Minibinder mutations against a bacterial aldo/keto reductase

The target is a bacterial aldo/keto reductase: MNYTRLGRSGLKVSRIALGCMTYGDPQWRDWVLDEDASRPFFQRALELGINFFDTADMYSLGRSEEITGRALWELARREDVVLATKVAAPMGPGANNVGLSRKHIMDAAHTSLKRLGTDYIDLYQIHSRDPYTPMDETLEALHDLVKGM

The binder's initial parent sequence: MNPNYRLEVFVDEDGNYVVLLFRKDPKTGEFRAVVKITVSEKDDADFIVKYFRRKFKVKVIIH

Structure prediction before any mutation:
Amino acid sequence: MNYTRLGRSGLKVSRIALGCMTYGDPQWRDWVLDEDASRPFFQRALELGINFFDTADMYSLGRSEEITGRALWELARREDVVLATKVAAPMGPGANNVGLSRKHIMDAAHTSLKRLGTDYIDLYQIHSRDPYTPMDETLEALHDLVKGM
Amino acid sequence: MNPNYRLEVFVDEDGNYVVLLFRKDPKTGEFRAVVKITVSEKDDADFIVKYFRRKFKVKVIIH
Repeated sequence: MNYTRLGRSGLKVSRIALGCMTYGDPQWRDWVLDEDASRPFFQRALELGINFFDTADMYSLGRSEEITGRALWELARREDVVLATKVAAPMGPGANNVGLSRKHIMDAAHTSLKRLGTDYIDLYQIHSRDPYTPMDETLEALHDLVKGM
Repeated sequence: MNPNYRLEVFVDEDGNYVVLLFRKDPKTGEFRAVVKITVSEKDDADFIVKYFRRKFKVKVIIH
């Protein structure tokens, strides 16, 4: 397995990452695998030298993060894994269950840590814009999370 | 200027603007990426850079 640095940093990640959208709850999407079907993929990824695992809180409405954490900590040490997750874009009803407000970011990060079964996330990601939250609120929340991590 | 943080900006293969926030590990002195923000509009990327530069005094590198 070849390794590269994430940006201009000391963090080495495998050139191949395991994207975890497929590991979750088949009721969310019919092509999604349940936990038992998913576990061998985590074992095989680790055997191949993959150390970068990329999930999101919206994947199977949190089930992907739970499955990822349970599989990884059974099979690997936390310090040997680079774990990335995402706070989800707005995806339907529920006033505060979506978006990039400070409240949602702080709550979502805490809940992601619980689902993943760890006390830190290596890389926290945002892929979308929340048109209802001033961008400075979002950026301040992210900065405060990094200071607390 | 805050020496414990650094911001880097680049354009990915899809033409999106990627902003990476790095934090210095106090034990090793190495910078590690901790936040990744991907936006499609240059104006949004410019706002993020300006905010971090002004409010948090972060050194910014644009690729």

All structures and outcomes here come from computation rather than measurement.

True or false: compared with the parent sequence, R23→F with E30→Y changes binding very little. False; predicted binding deteriorates. On binder strand 2, R23 hydrogen-bonds to the backbone of target V146 and M149. Phenylalanine still rests against V146, but its side chain cannot donate those bonds, a plausible cost. On strand 3, Y30 only grazes target G10, where glutamate packs.

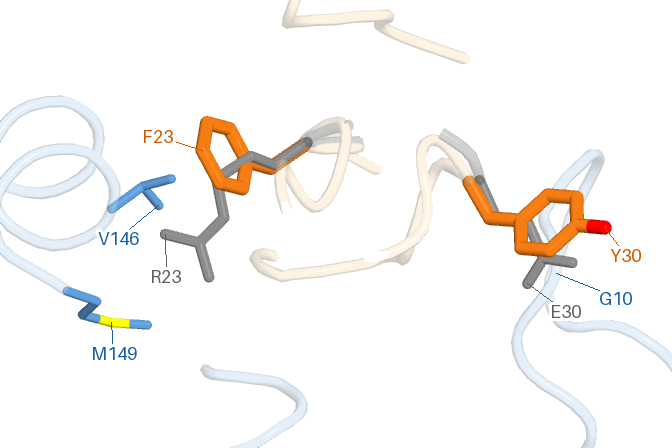
R23→F and E30→Y near target G10, V146 and M149, with old side chains gray, new ones orange and target residues blue. These views use one predicted model apiece and draw its polar contacts as dashes; the text counts only contacts that most of the models share.

What's the verdict on R6→Y with I37→M? Neutral. Predicted binding is essentially unchanged. Tyrosine on binder strand 1 preserves arginine's hydrogen bond to the backbone of target R8. Methionine on strand 3 keeps the contact with target L142 and also reaches I126, without evident benefit. The parent sequence stays.

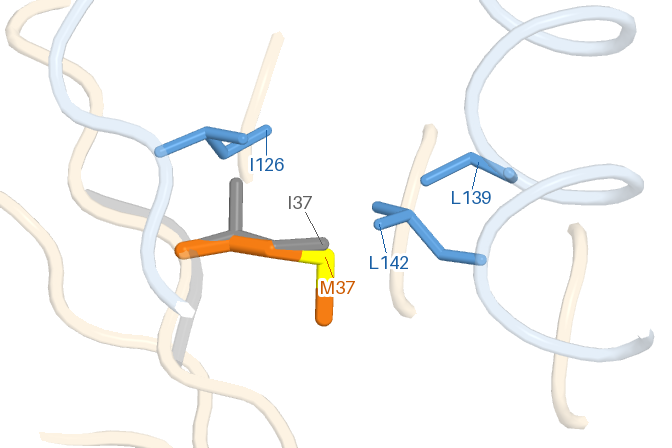
I37→M beside target I126, L139 and L142.

Does the F22→Y, V34→L mutant enhance binding? No, modelled binding is about the same, and neither mutation is kept. Y22 on binder strand 2 adds a hydrogen bond to the backbone of target R8. L34 retains the backbone pairing with target Y124 but loses valine's contact with V146, so gains and losses may cancel.

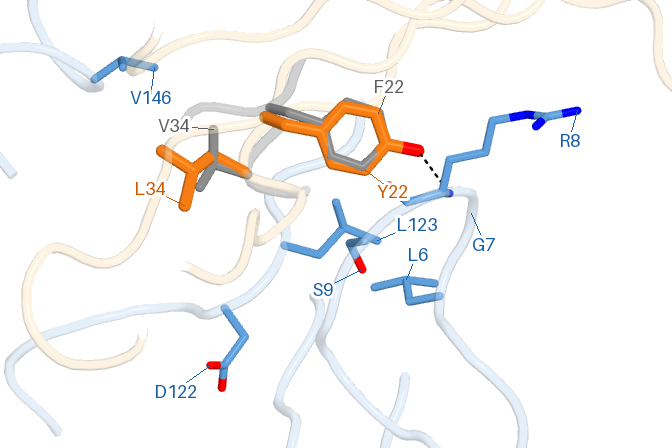
F22→Y and V34→L with target R8, S9, L123 and V146.

True or false: K36→W with Y51→H makes little difference. False; computed binding weakens. Like lysine, W36 pairs with the backbone of target Y124 and I126 and lies against L123 and Q125. On the binder's helix, H51 keeps tyrosine's contacts with target D136 and L139. These preserved contacts leave the decline unexplained.

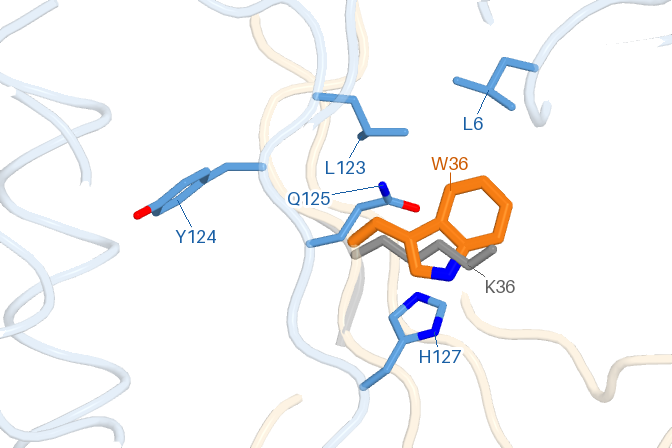
K36→W beside target L123, Y124, Q125 and H127.

What's the verdict on R23→Q with I48→M? Neutral, with predicted binding much as before. Glutamine still hydrogen-bonds to the target backbone at V146, though no longer at M149. On the binder's helix, methionine covers target M135 and L139 as isoleucine does, suggesting that a flexible hydrophobic chain is acceptable there. Neither mutation is carried forward.

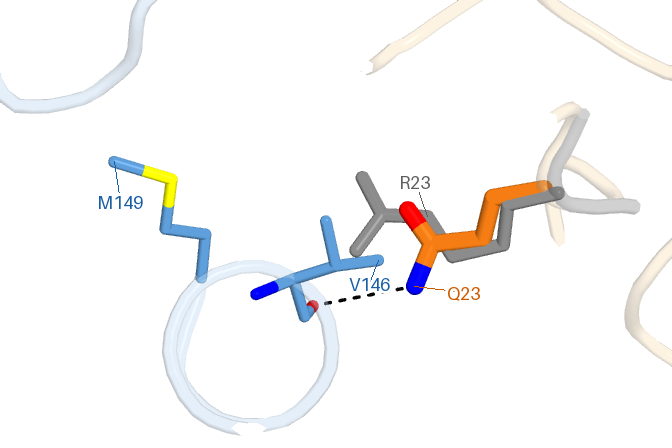
R23→Q near target V146 and M149.

Does the I48→Q, Y51→K mutant enhance binding? No, it sharply reduces predicted binding. In the parent sequence, these helix residues together cover target M135, D136 and L139. The mutant cannot be placed reliably, so its contacts are unknown, but polar replacements probably suit this largely hydrophobic patch poorly.

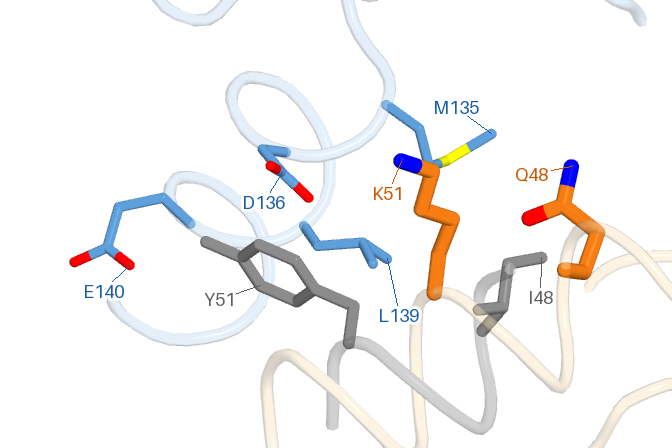
I48→Q and Y51→K with target M135, D136, L139 and E140.

True or false: V35→E with K36→N leaves binding much the same. False; modelled binding deteriorates greatly, and no dependable bound structure emerges. Binder V35 sits at the edge of a hydrophobic pocket formed by target L123, Y124, L142 and V146. Burying a charge there is probably costly, although losing K36's packing against target L123 and Q125 could also contribute.

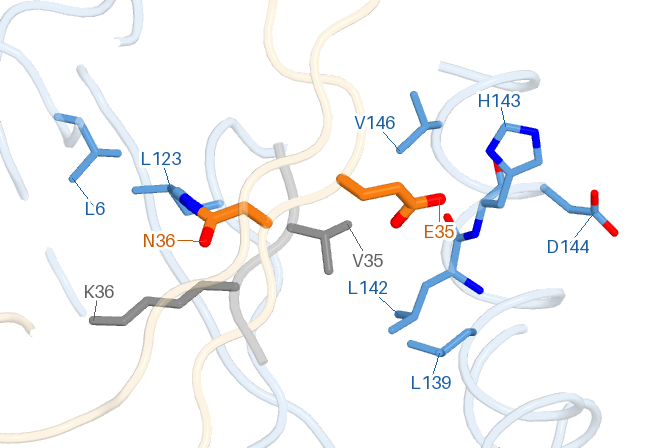
V35→E and K36→N with target L123, L142 and V146.

What's the verdict on F22→R with V35→F? Unfavourable, with weaker predicted binding. Arginine replaces a ring that lies against target G7 and S9, while phenylalanine may be too bulky for the pocket facing binder position 35. The mutant's placement is uncertain, so both explanations are tentative.

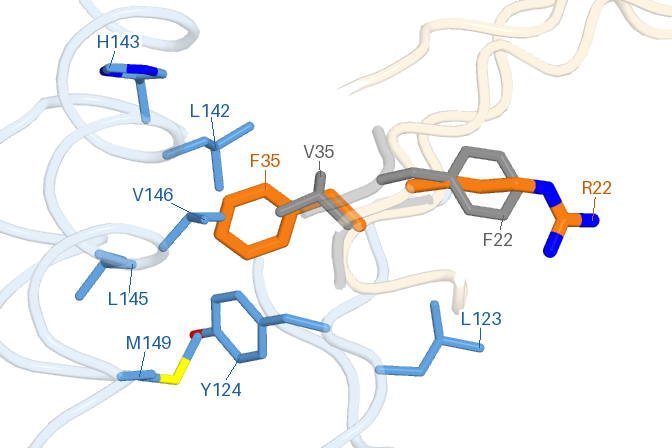
F22→R and V35→F with target L123, Y124, L142 and V146.

Does the V35→L, K36→E mutant enhance binding? Yes, it enhances predicted binding and becomes the parent sequence. Where valine hardly reaches, leucine settles against target Y124, L142 and V146, apparently filling the pocket better. E36 keeps strand 3 paired with target Y124 and I126, gives up packing on L123 and adds a hydrogen bond to H127. Either mutation, or both, could supply the gain.

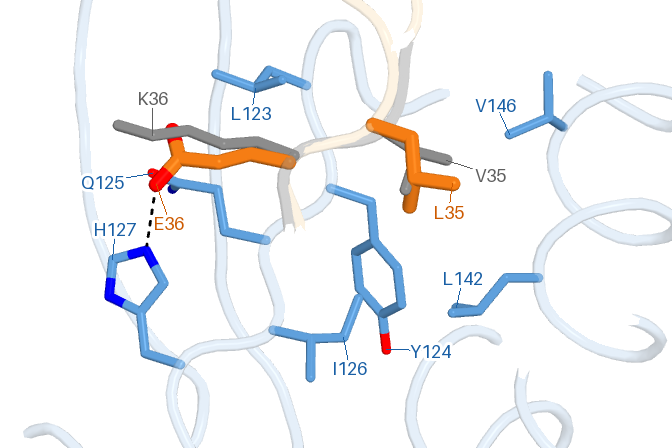
V35→L and K36→E among target Y124, I126, H127, L142 and V146.

True or false: compared with the new parent sequence, E36→Y with E41→V changes binding very little. False; computed binding deteriorates. Tyrosine preserves the backbone pairing but merely rests against target H127. Losing glutamate's hydrogen bond may matter, even though binder T38 now makes one to that histidine. Binder position 41, in a loop, has no lasting target contact either way.

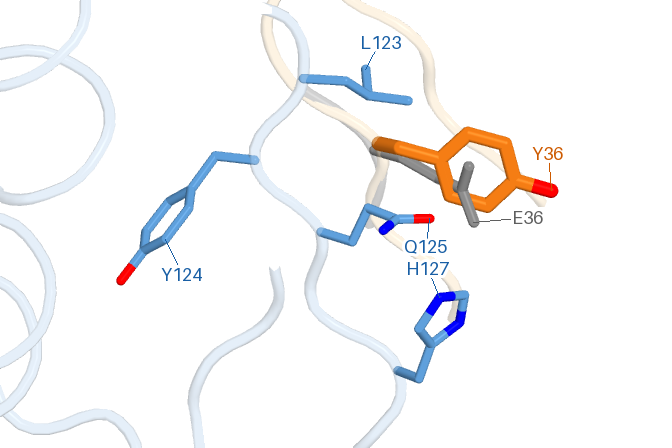
E36→Y beside target Y124, Q125 and H127.

What's the verdict on L35→V with Y51→Q? Unfavourable, with far weaker binding predicted. The shorter valine again only brushes target Y124, L142 and V146. Q51 still touches target L139, but binder F47 and I48 lose their hold on it. Hydrophobic packing thus seems to loosen along both the binder's strand and its helix.

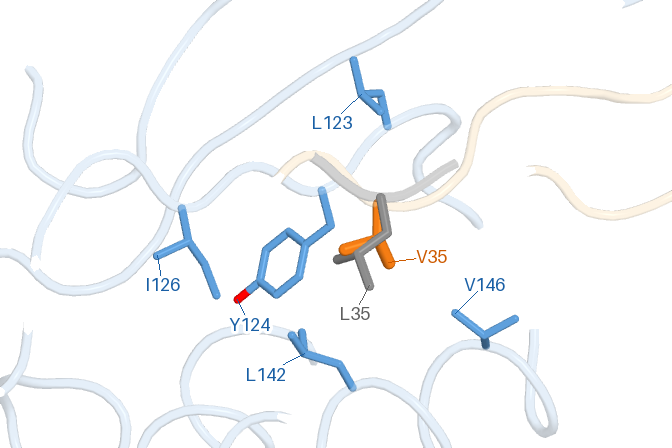
L35→V facing target L123, Y124, L142 and V146.

Does the R6→L, I48→F mutant enhance binding? No, it reduces modelled binding. Binder R6 has no stable contact in this parent sequence, whereas leucine meets target R8. F48 touches target M135 and L139, just as isoleucine does. The ring may fit less comfortably, but the contacts show no clear cause.

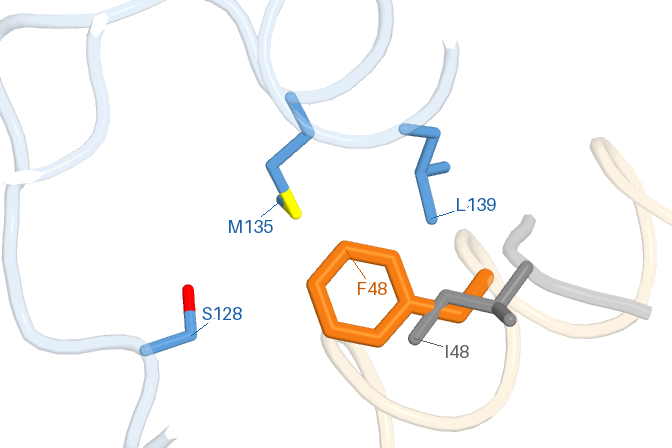
I48→F near target S128, M135 and L139.

True or false: L35→Y with E36→I has little effect. False; predicted binding falls steeply, leaving no trustworthy arrangement of the complex. Tyrosine may overfill the pocket that leucine occupies, echoing the earlier phenylalanine. Isoleucine's side chain also cannot replace glutamate's hydrogen bond to target H127.

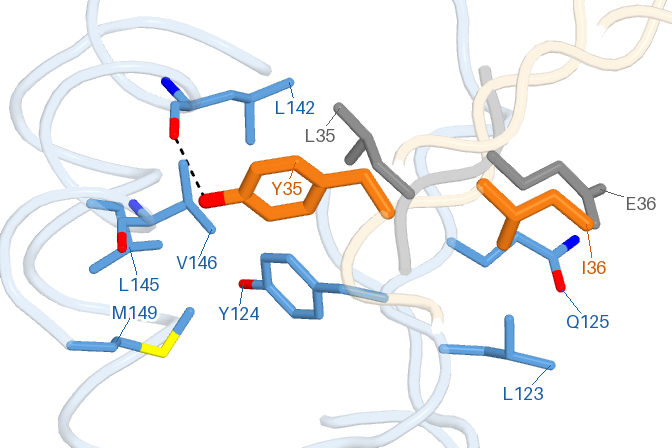
L35→Y and E36→I with target Y124, Q125, L142 and V146.

What's the verdict on L20→M with F31→V? Neutral. Computed binding hardly moves, and the parent sequence stays. Neither residue at binder position 20, on strand 2, engages the target steadily. On strand 3, position 31 shifts its backbone hydrogen bond from target S9 to L11, a kind of contact that probably needs no aromatic side chain.

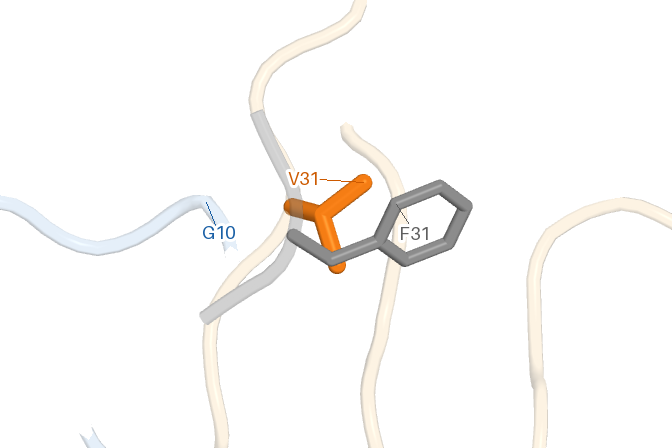
F31→V near target G10.

Does the I48→F, Y51→L mutant enhance binding? No, binding is expected to weaken. L51 adds target M135 and D136 to tyrosine's contact with L139. However, binder F48 and F47 both lose target L139, and binder I37 loses target L142. The reshaped helix face may sit less snugly on this hydrophobic surface.

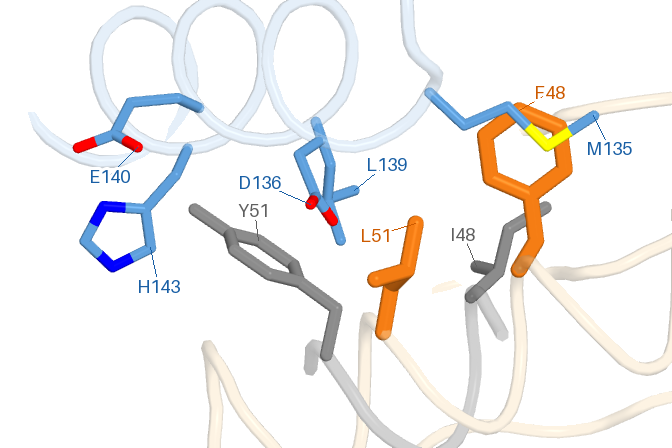
I48→F and Y51→L beside target M135, D136 and L139.

True or false: E8→G with K24→R changes binding very little. False; predicted binding improves greatly, and both mutations are kept. Neither binder position, on strands 1 and 2 respectively, holds a steady target contact in the parent sequence or the mutant. Elsewhere, binder L21, I37 and K55 gain contacts with target V146, I126 and H143, respectively. The binder may settle differently, but the contacts do not establish why the gain is so large.

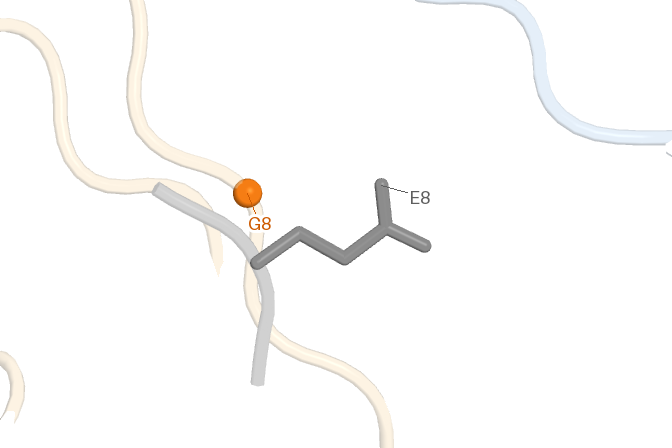
E8→G, with no target residue close enough to be drawn.

The best design overall carries E8→G, K24→R, V35→L and K36→E. Its interface is confidently modelled, and it is predicted to bind far better than the starting design: MNPNYRLGVFVDEDGNYVVLLFRRDPKTGEFRAVLEITVSEKDDADFIVKYFRRKFKVKVIIH

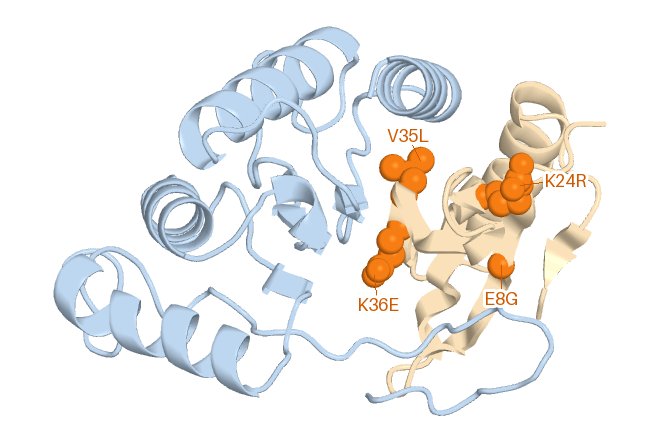
The final complex, with the target pale blue, the binder pale orange and side chains that differ from the start as orange spheres.

What does this target want from a binder? The predictions favour a strand whose positions 34, 36 and 38 pair with the backbone of target Y124 and I126. Along it, they favour leucine at 35 for the hydrophobic pocket, glutamate at 36 for target H127, and a hydrophobic chain at 37 for target L142. Nearby, a hydrogen-bond donor at binder position 23 suits the backbone of target V146.

On the binder's helix, the favoured arrangement has D44 forming a salt bridge with target R129, while F47, I48, Y51 and F52 cover the patch around target M135 and L139, and binder F56 meets target H143, V146 and K147. Binder G8 and R24 are favoured together, apparently through indirect effects.

The predictions discourage glutamate or aromatic rings at binder position 35, large aromatics at 36, glutamine or phenylalanine at 48, and replacing Y51. Because the mutations come in pairs, each single-position preference remains an inference.